# Side-chain substitutions in a nanobody against an ABM domain-containing protein

The site on this ABM domain-containing protein poses a mixed chemical problem. Its helices present aromatic rings beside charged groups, while a neighbouring strand and loop offer aliphatic side chains, a histidine and exposed backbone. A binder must cover the nonpolar surface while compensating the polar groups that it strips of water.

Target sequence: MFVICNRIPVAKGHEAEFERLFLERDDSQSQHPLKSFPGFIRNDILRPTREEPYVVLTYWDSKEDFEAWTNSESFREAHRGRGRSEIFAGHPNLEIHEVIKSVVRA

Starting nanobody: QVQLQESGGGLVQAGGSLRLSCAASGSNYSVLQRTWYRQAPGKQREWVATMILSGYKIYASSVEGRFTLSRDNAKNTVYLQMNSLKPEDTAVYYCNLKTYTGTYWGQGTQVTVSS

Modelled complex:
């Protein structure tokens, strides 16, 4: 299992605009674009509590499944309509990690 | 292994244009992000523009509307078109490539904008 961590620095005072344009647009449908894509497990969107960037976590069965998604129309649709440059304090930073241990509550 | 070569820098008058190139060798695929940074003497390196995996482009506010990213996948090359150049754009411009296997930097190309 792999997690894709996308760290997105958002400029001070633009947090609400970022959340409206990038995070909430898809929730009007019951079918999130990723739900049916092969190898997709989970997507978490993290709001910083201090000066950290926003973080988008996407969990996949394999890196190959993620790569297949990045080449799909579903991926292009999910990334359509990003805001203006003023929203960003810096560029997104994407990291790929393998999950080597998970603990969940019963 | 990926090697990056920047080119297209030089001396230009204010209001002029340059096109920077960043050619990658040793890889045809799996590029996650392509980023241009710049560093002026005595200053910290600053972000200029990023092309994310989908091909979507994000620019620093200081260059938005003047600089444009594009790419040529057949040549494994990303371009930075710089228009309406200002003396404050004077810097060494660095290409950065993030892939599934590593992060790579070019050696830089000097851009000098005279008034």

Nothing here is measured in the laboratory; structures and outcomes alike are computed predictions. Numbering is sequential along each chain and follows no antibody scheme. Residues belong to the binder unless marked as the target's. Each variant is built on and compared with the parent, the best design up to that point.

## Variant 1: S30K, S54M and Y56E

In CDR1, S30 hydrogen-bonds to target E67, while in CDR2, S54 and Y56 lie against target F75 and R82, respectively. With S30K, S54M and Y56E together, the predicted interaction loses strength against the parent. No reliable pose emerges, so the loss cannot be traced to any contact or single substitution.

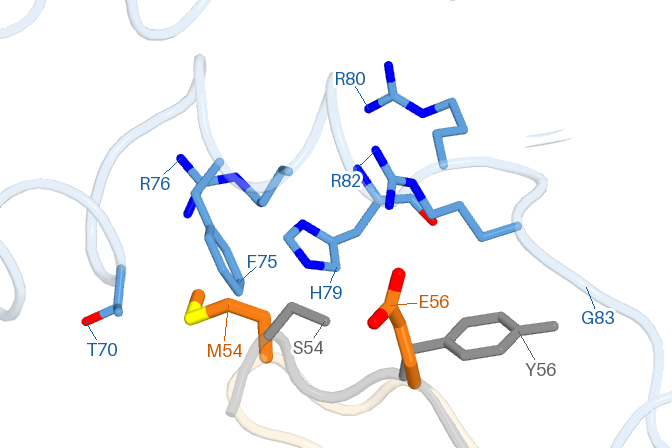
Y56E and S54M near target F75, H79 and R82, with old side chains in gray, new ones in orange and target residues in blue. These views use one predicted model apiece and draw its polar contacts as dashes; the description keeps to bonds found in a majority of the models.

## Variant 2: Y100W

Y100W enlarges a CDR3 ring that rests on target F66, E67 and I96. This variant is expected to bind less tightly than the parent. Its placement is uncertain, but the indole may be too bulky for the space tyrosine occupies.

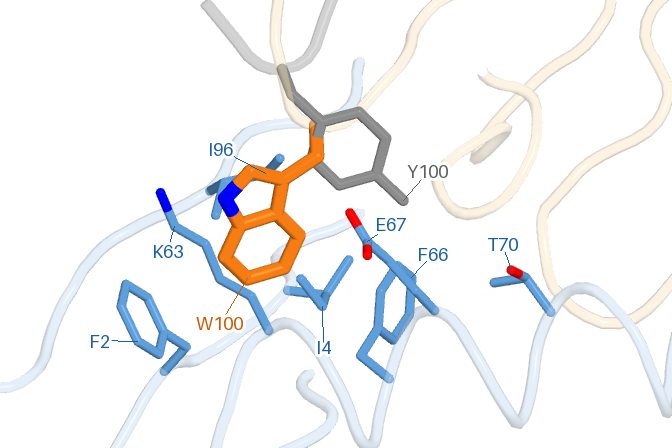
Y100W beside target F66, E67 and I96.

## Variant 3: K98R

K98R replaces a CDR3 lysine that hydrogen-bonds to the backbone of target L94. Binding, as computed for this variant, is weaker than that of the parent. There is no dependable pose to inspect. Since the charge is conserved, the size or geometry of the lysine tip probably matters.

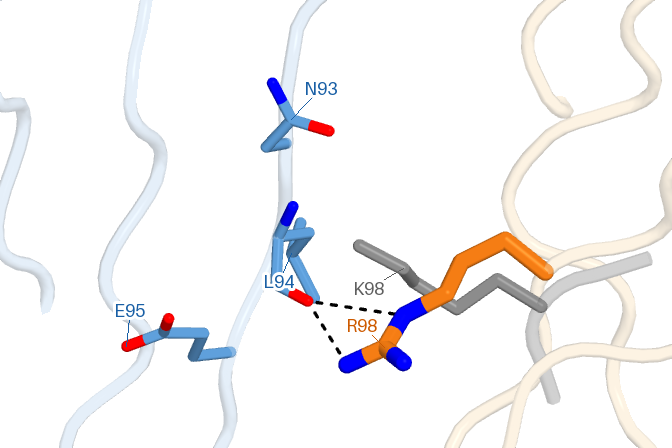
K98R beside target N93, L94 and E95.

## Variant 4: S54I

S54I puts a branched hydrocarbon where serine meets target F75. According to the prediction, the variant binds no differently from the parent, which is retained. I54 reaches target T70, F75 and R76, and L53 gains target L94, but the Y59 backbone loses its hydrogen bond to target S85. The added packing apparently brings no net benefit.

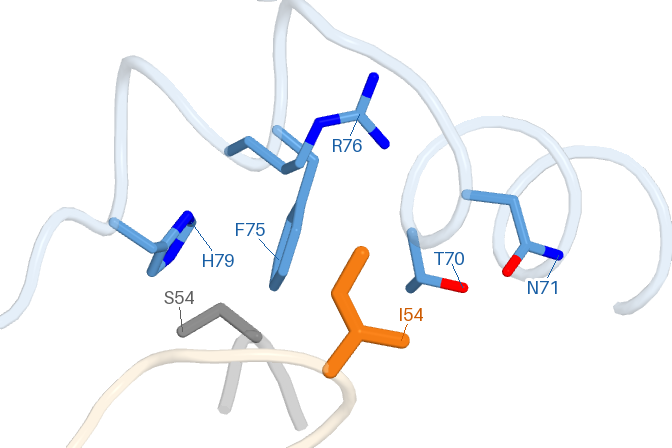
S54I among target T70, F75 and R76.

## Variant 5: S54G

S54G removes the same serine side chain from target F75. The variant is predicted to show stronger binding than the parent and takes its place. G54 only grazes target T70 and F75, and the changes at L53 and Y59 match those seen with isoleucine. Contacts therefore do not explain the gain; glycine may allow a more comfortable backbone turn.

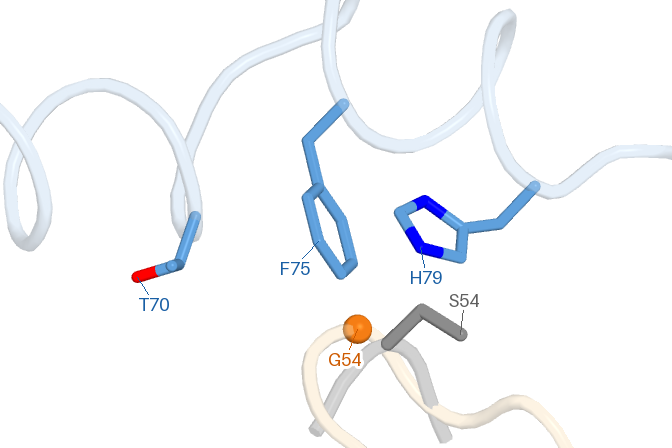
S54G near target T70, F75 and H79.

## Variant 6: I52N

I52N places a short amide where a CDR2 isoleucine covers target P92 and L94. The modelled interaction loses strength against the parent. N52 keeps only target P92, and L53 parts from target T70. Asparagine seems to surrender nonpolar surface without earning a hydrogen bond in return.

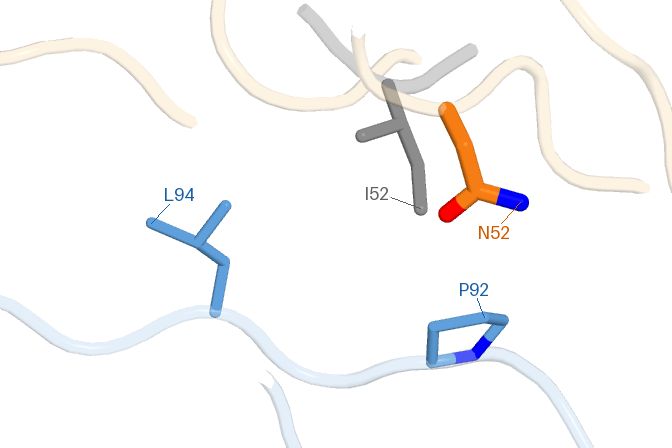
I52N beside target P92 and L94.

## Variant 7: G102A

G102A adds a methyl group at a CDR3 position with no persistent target contact. By prediction, this variant should bind more tightly than the parent, and it is carried forward. A102 makes no lasting contact either, so any benefit is probably indirect, perhaps through a less flexible loop.

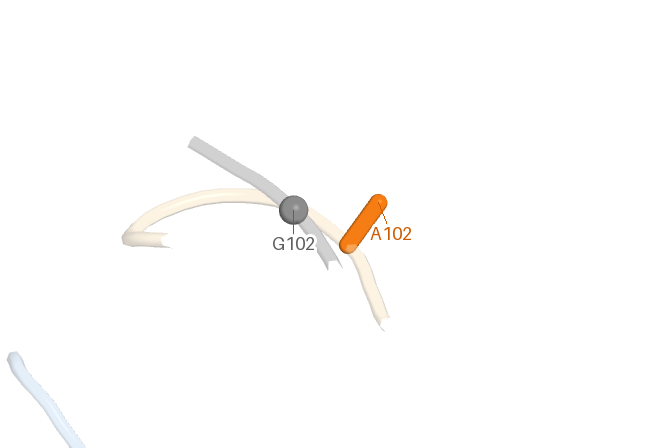
G102A, with no target residue close enough to be drawn.

## Variant 8: L53A, Y56K and Y100L

L53A trims a leucine touching target F66, T70, F75 and L94. Y56K replaces a tyrosine on target H79 and R82, and Y100L one that meets target K63 and I96 and hydrogen-bonds to target E67. The computed binding of this variant is weaker than the parent's.

The pose shifts. A53 retains only target F75, K56 lies on target H79 and G83, and L100 packs in the old region without the hydrogen bond. Q33 also loses its bond to the backbone of target L94. Reduced coverage and lost bonds are plausible causes, but the substitutions cannot be separated.

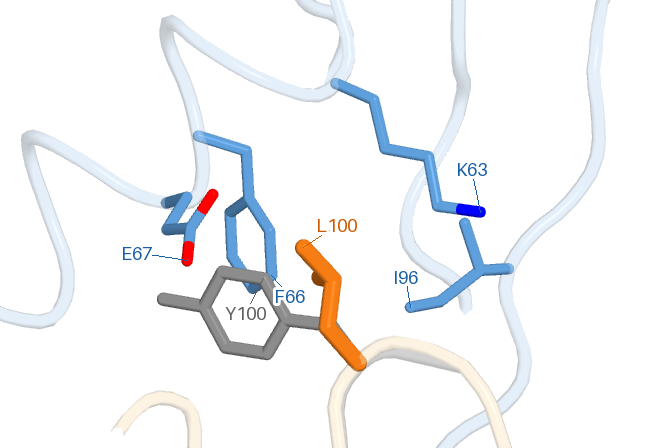
Y100L near target K63, F66, E67 and I96, with the old binder laid onto the new pose.

## Variant 9: I52N

I52N is now made in the parent carrying A102, where I52 rests on target L94. According to the prediction, the variant binds far worse than the parent. N52 hardly reaches target P92, and Y37 stops packing against target H91, although K98 gains a hydrogen bond to target N93. Again the short amide appears to offer nothing in place of the hydrocarbon.

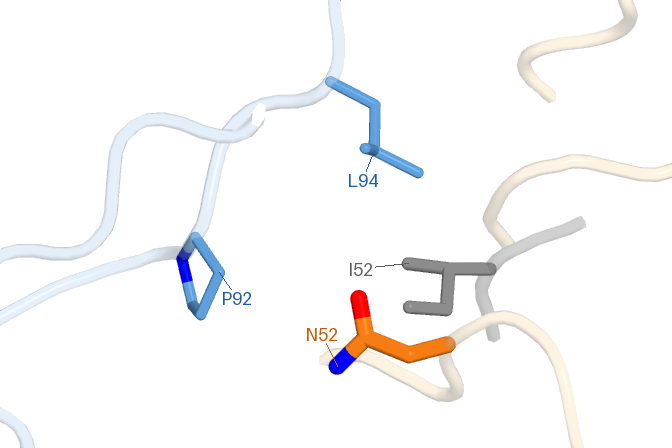
I52N near target P92 and L94.

## Variant 10: Y56E

Y56E, this time alone, replaces a tyrosine that lies on target H79 and R82 and hydrogen-bonds to the latter's backbone. The variant is expected to show much weaker binding than the parent. E56 touches target R82 and G83, bonding to the glycine's backbone, but leaves target H79 and forms no salt bridge. Among other changes, Q33 loses its bond to target L94. A carboxylate is probably costly to desolvate beside this partly aromatic patch, even with an arginine nearby.

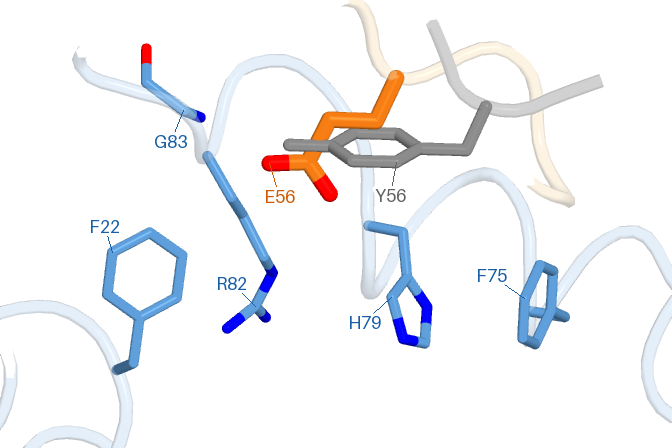
Y56E among target F75, H79, R82 and G83.

## Variant 11: S30R, T50V and Y56I

S30R lengthens a serine that now only brushes target E67, T50V removes a hydroxyl beside target H91, and Y56I replaces the ring on target H79 and R82. The predicted interaction gains strength over the parent, and all three substitutions are kept.

R30 forms a salt bridge with target E67, V50 stays on target H91, and I56 settles against target F75 and H79. Both charge pairing and hydrocarbon packing against rings make chemical sense here, though no substitution can be credited alone.

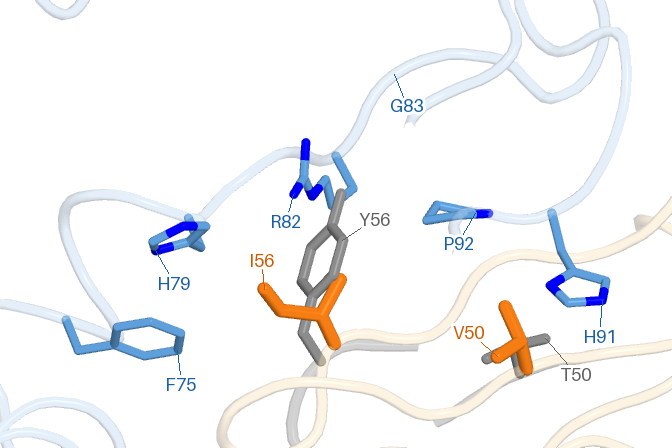
Y56I and T50V with target F75, H79 and H91.

## Variant 12: V50T, I52E and Y100W

V50T restores threonine at target H91, I52E puts an acid at target L94, and Y100W replaces the tyrosine on target K63, E67 and I96. This variant should, by prediction, bind far less tightly than the parent. T50 keeps its contact, E52 merely skims target P92, and W100 adds target F66 but lacks the hydrogen bond to target E67. An unpaired charge near nonpolar residues may contribute, as may the tryptophan, which is unfavorable alone in variant 2.

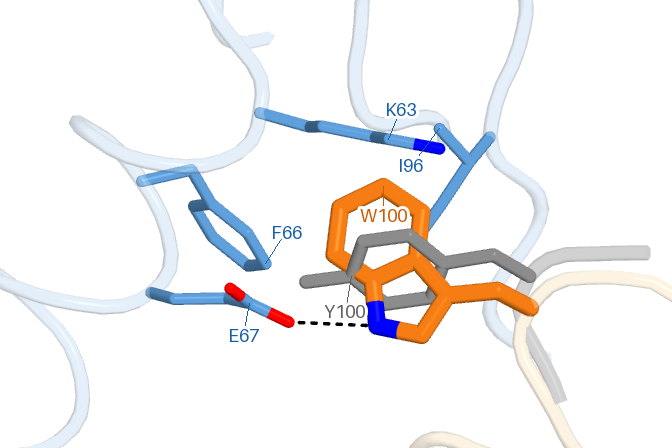
Y100W among target K63, F66, E67 and I96.

## Variant 13: I52N

I52N is made in the parent carrying R30, V50 and I56, where isoleucine still contacts target L94. The binding computed here is weaker than that of the parent. N52 retains that contact and Q33 gains packing on target N93 and L94, so the contacts alone do not explain the loss. An amide may simply be a poorer partner for leucine.

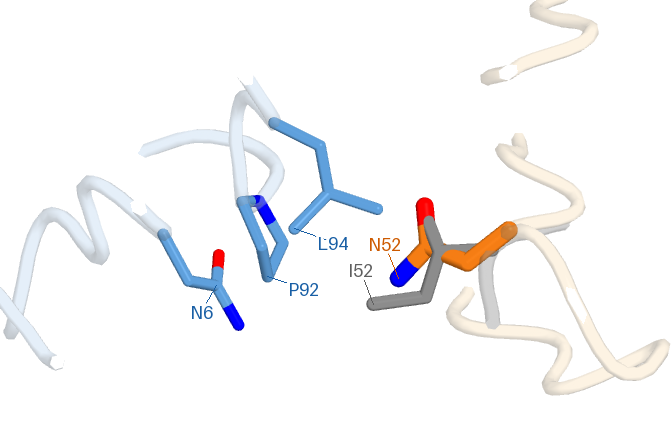
I52N with target N6, P92 and L94.

## Variant 14: I52Y

I52Y exchanges the isoleucine on target L94 for a longer, hydroxyl-tipped aromatic side chain. The prediction has this variant binding about as well as the parent, which stays. Y52 covers target P92 and L94 and hydrogen-bonds to target N6, while T35 gains target H91. The cost of accommodating the ring may offset these additions.

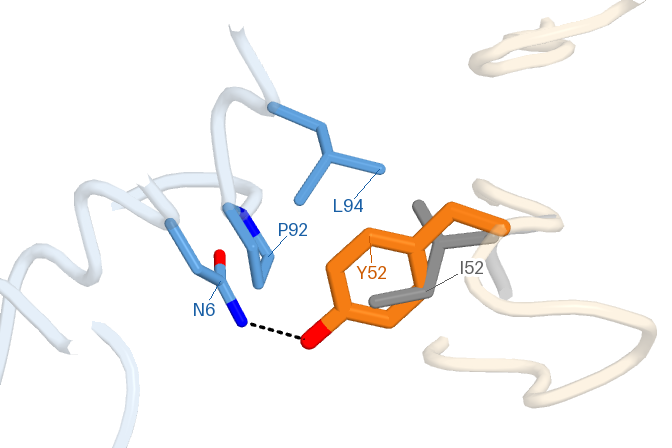
I52Y with target N6, P92 and L94.

## Variant 15: I52Q

I52Q replaces the same isoleucine on target L94 with an amide one methylene longer than asparagine. The variant is expected to show stronger binding than the parent and succeeds it. Q52 trades the leucine contact for a hydrogen bond to target N6, while T35 meets target H91 and S61 meets target S85. Reach probably distinguishes the amides: glutamine finds a polar partner that asparagine misses, and does so without tyrosine's bulk.

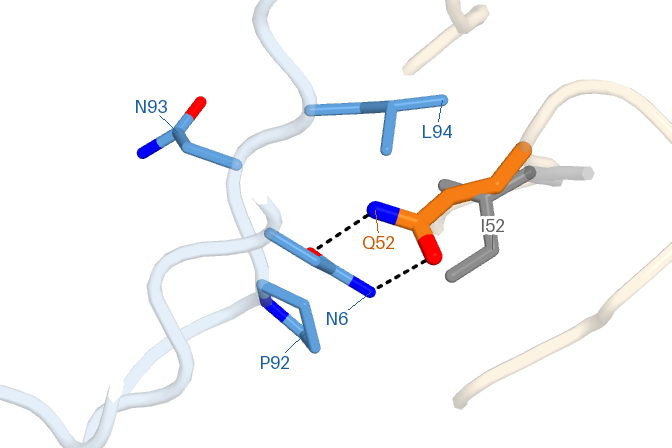
I52Q with target N6, P92, N93 and L94.

## Variant 16: L53P and Y59P

L53P and Y59P introduce prolines into CDR2, where leucine now rests on target F66 and tyrosine scarcely meets target S85. The modelled interaction gains strength over the parent, and both are carried forward.

P53 nestles against target F66, T70 and L94, and the P59 backbone hydrogen-bonds to target S85. K98 gains a bond to target N93, while R30 and L32 lose packing on target E67 and I96, respectively. The prolines may hold the backbone in a suitable shape, but their separate contributions are unknown.

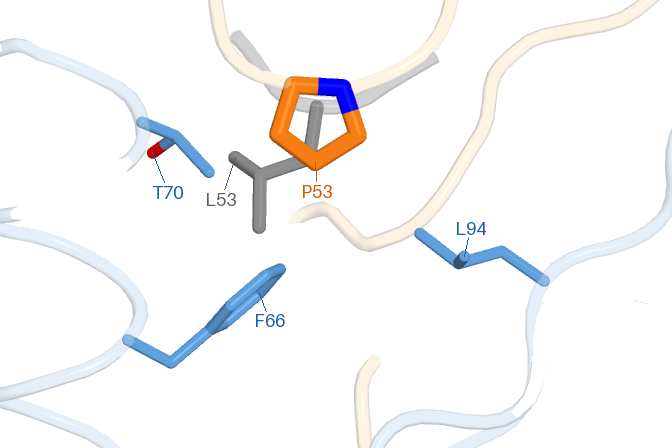
L53P beside target F66, T70 and L94.

## Variant 17: R30Q, L32Q and V50Q

R30Q, L32Q and V50Q replace an arginine paired with target E64 and E67, a leucine on target L94 and E95, and a valine on target H91. This variant is predicted to bind far less tightly than the parent.

Q30 only brushes target E67 and N71, and Q32 has no stable partner. Q50 hydrogen-bonds to target H91 and the backbone of target P92, but Q33 and Q52 lose their bonds to target N93 and N6. The new bonds apparently cannot repay the combined losses.

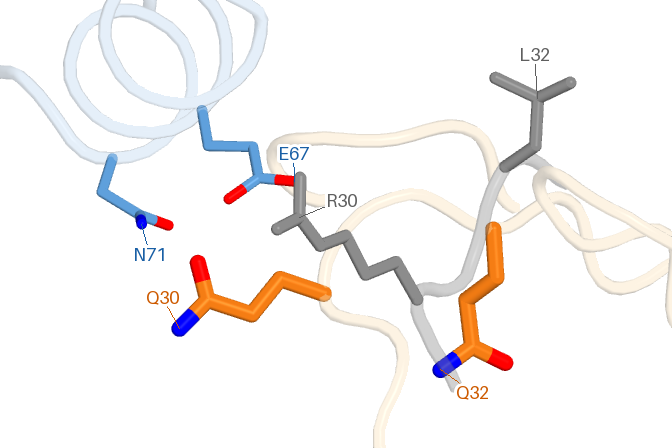
R30Q and L32Q with target E67 and N71, the old binder laid onto the new pose.

## Variant 18: R30K

R30K changes the cation that bridges target E64 and E67. Binding, as modelled for this variant, is on par with that of the parent, so arginine stays. K30 preserves the salt bridges, suggesting that positive charge matters more here than the shape of the group carrying it.

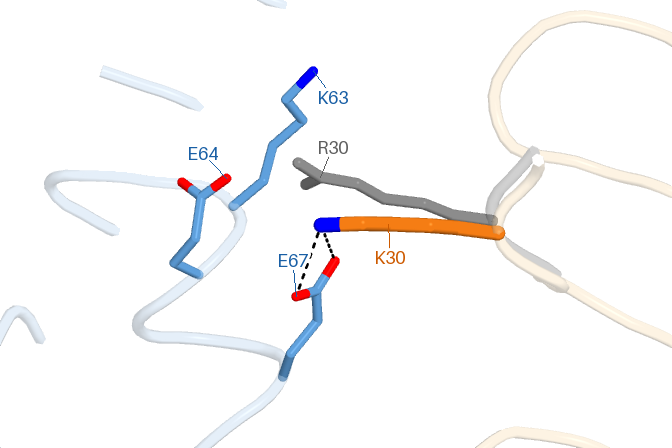
R30K near target K63, E64 and E67.

## Variant 19: L32I and V50P

L32I moves the branch point of the side chain on target L94 and E95, and V50P puts proline in place of the valine on target H91. According to the prediction, the variant binds far worse than the parent. No trustworthy pose is available to explain this. Proline may disrupt the strand leading into CDR2, or isoleucine may fit poorly.

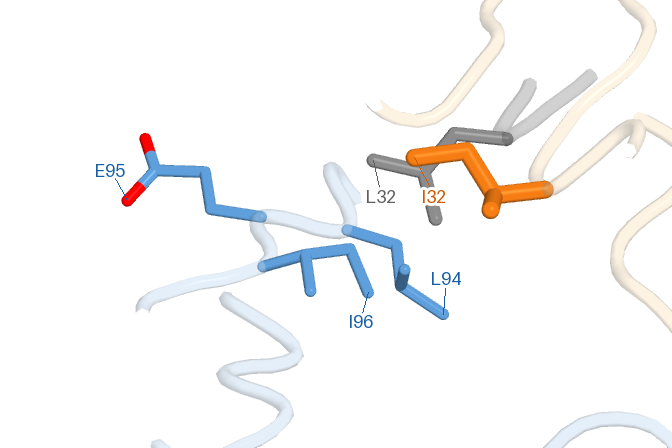
L32I beside target L94, E95 and I96.

## The resulting design

The best design overall is variant 16, which carries S30R, T50V, I52Q, L53P, S54G, Y56I, Y59P and G102A. Its predicted binding is far better than that of the starting nanobody, and its interface is modelled with confidence.

Final sequence: QVQLQESGGGLVQAGGSLRLSCAASGSNYRVLQRTWYRQAPGKQREWVAVMQPGGIKIPASSVEGRFTLSRDNAKNTVYLQMNSLKPEDTAVYYCNLKTYTATYWGQGTQVTVSS

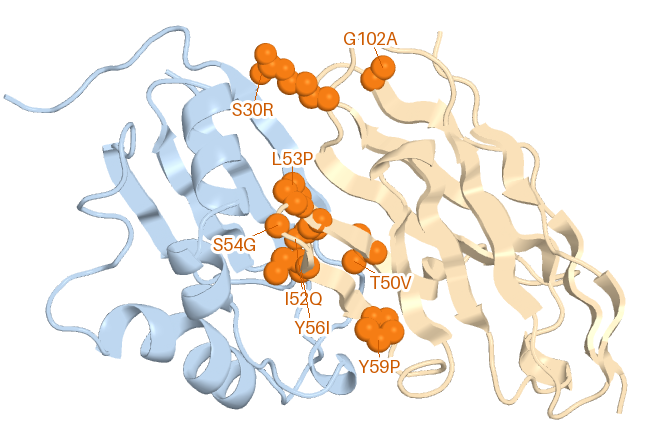
The whole final complex, with the target in pale blue, the binder in pale orange and side chains that differ from the start as orange spheres.

## What this target asks of a binder

Along the target's helices, the predictions favor arginine or lysine at binder position 30, facing target E64 and E67, and tyrosine at 100, which both packs and hydrogen-bonds. The favored design also sets compact nonpolar residues, P53 and I56, against target F66, F75 and H79, although neither is tested alone. Glycine at 54 and alanine at 102 seem to help through conformation.

Along the target's strand, L32 supplies packing while Q33 and K98 bond to target N93 and the backbone of target L94. Position 52 does best with glutamine, neutral and long enough to reach target N6. T35, Y37, W47 and V50 surround target H91, I58 covers target F88 and P92, and the binder's P59, S61 and E64 meet target S85; most of these positions are never varied.

The predictions disfavor asparagine at 52, glutamate at 56, arginine at 98 and tryptophan at 100, as well as the combinations that replace L32 and V50 together. Overall, they favor preserving nonpolar coverage and adding polar groups only where these reach a partner without disturbing the bonds around them.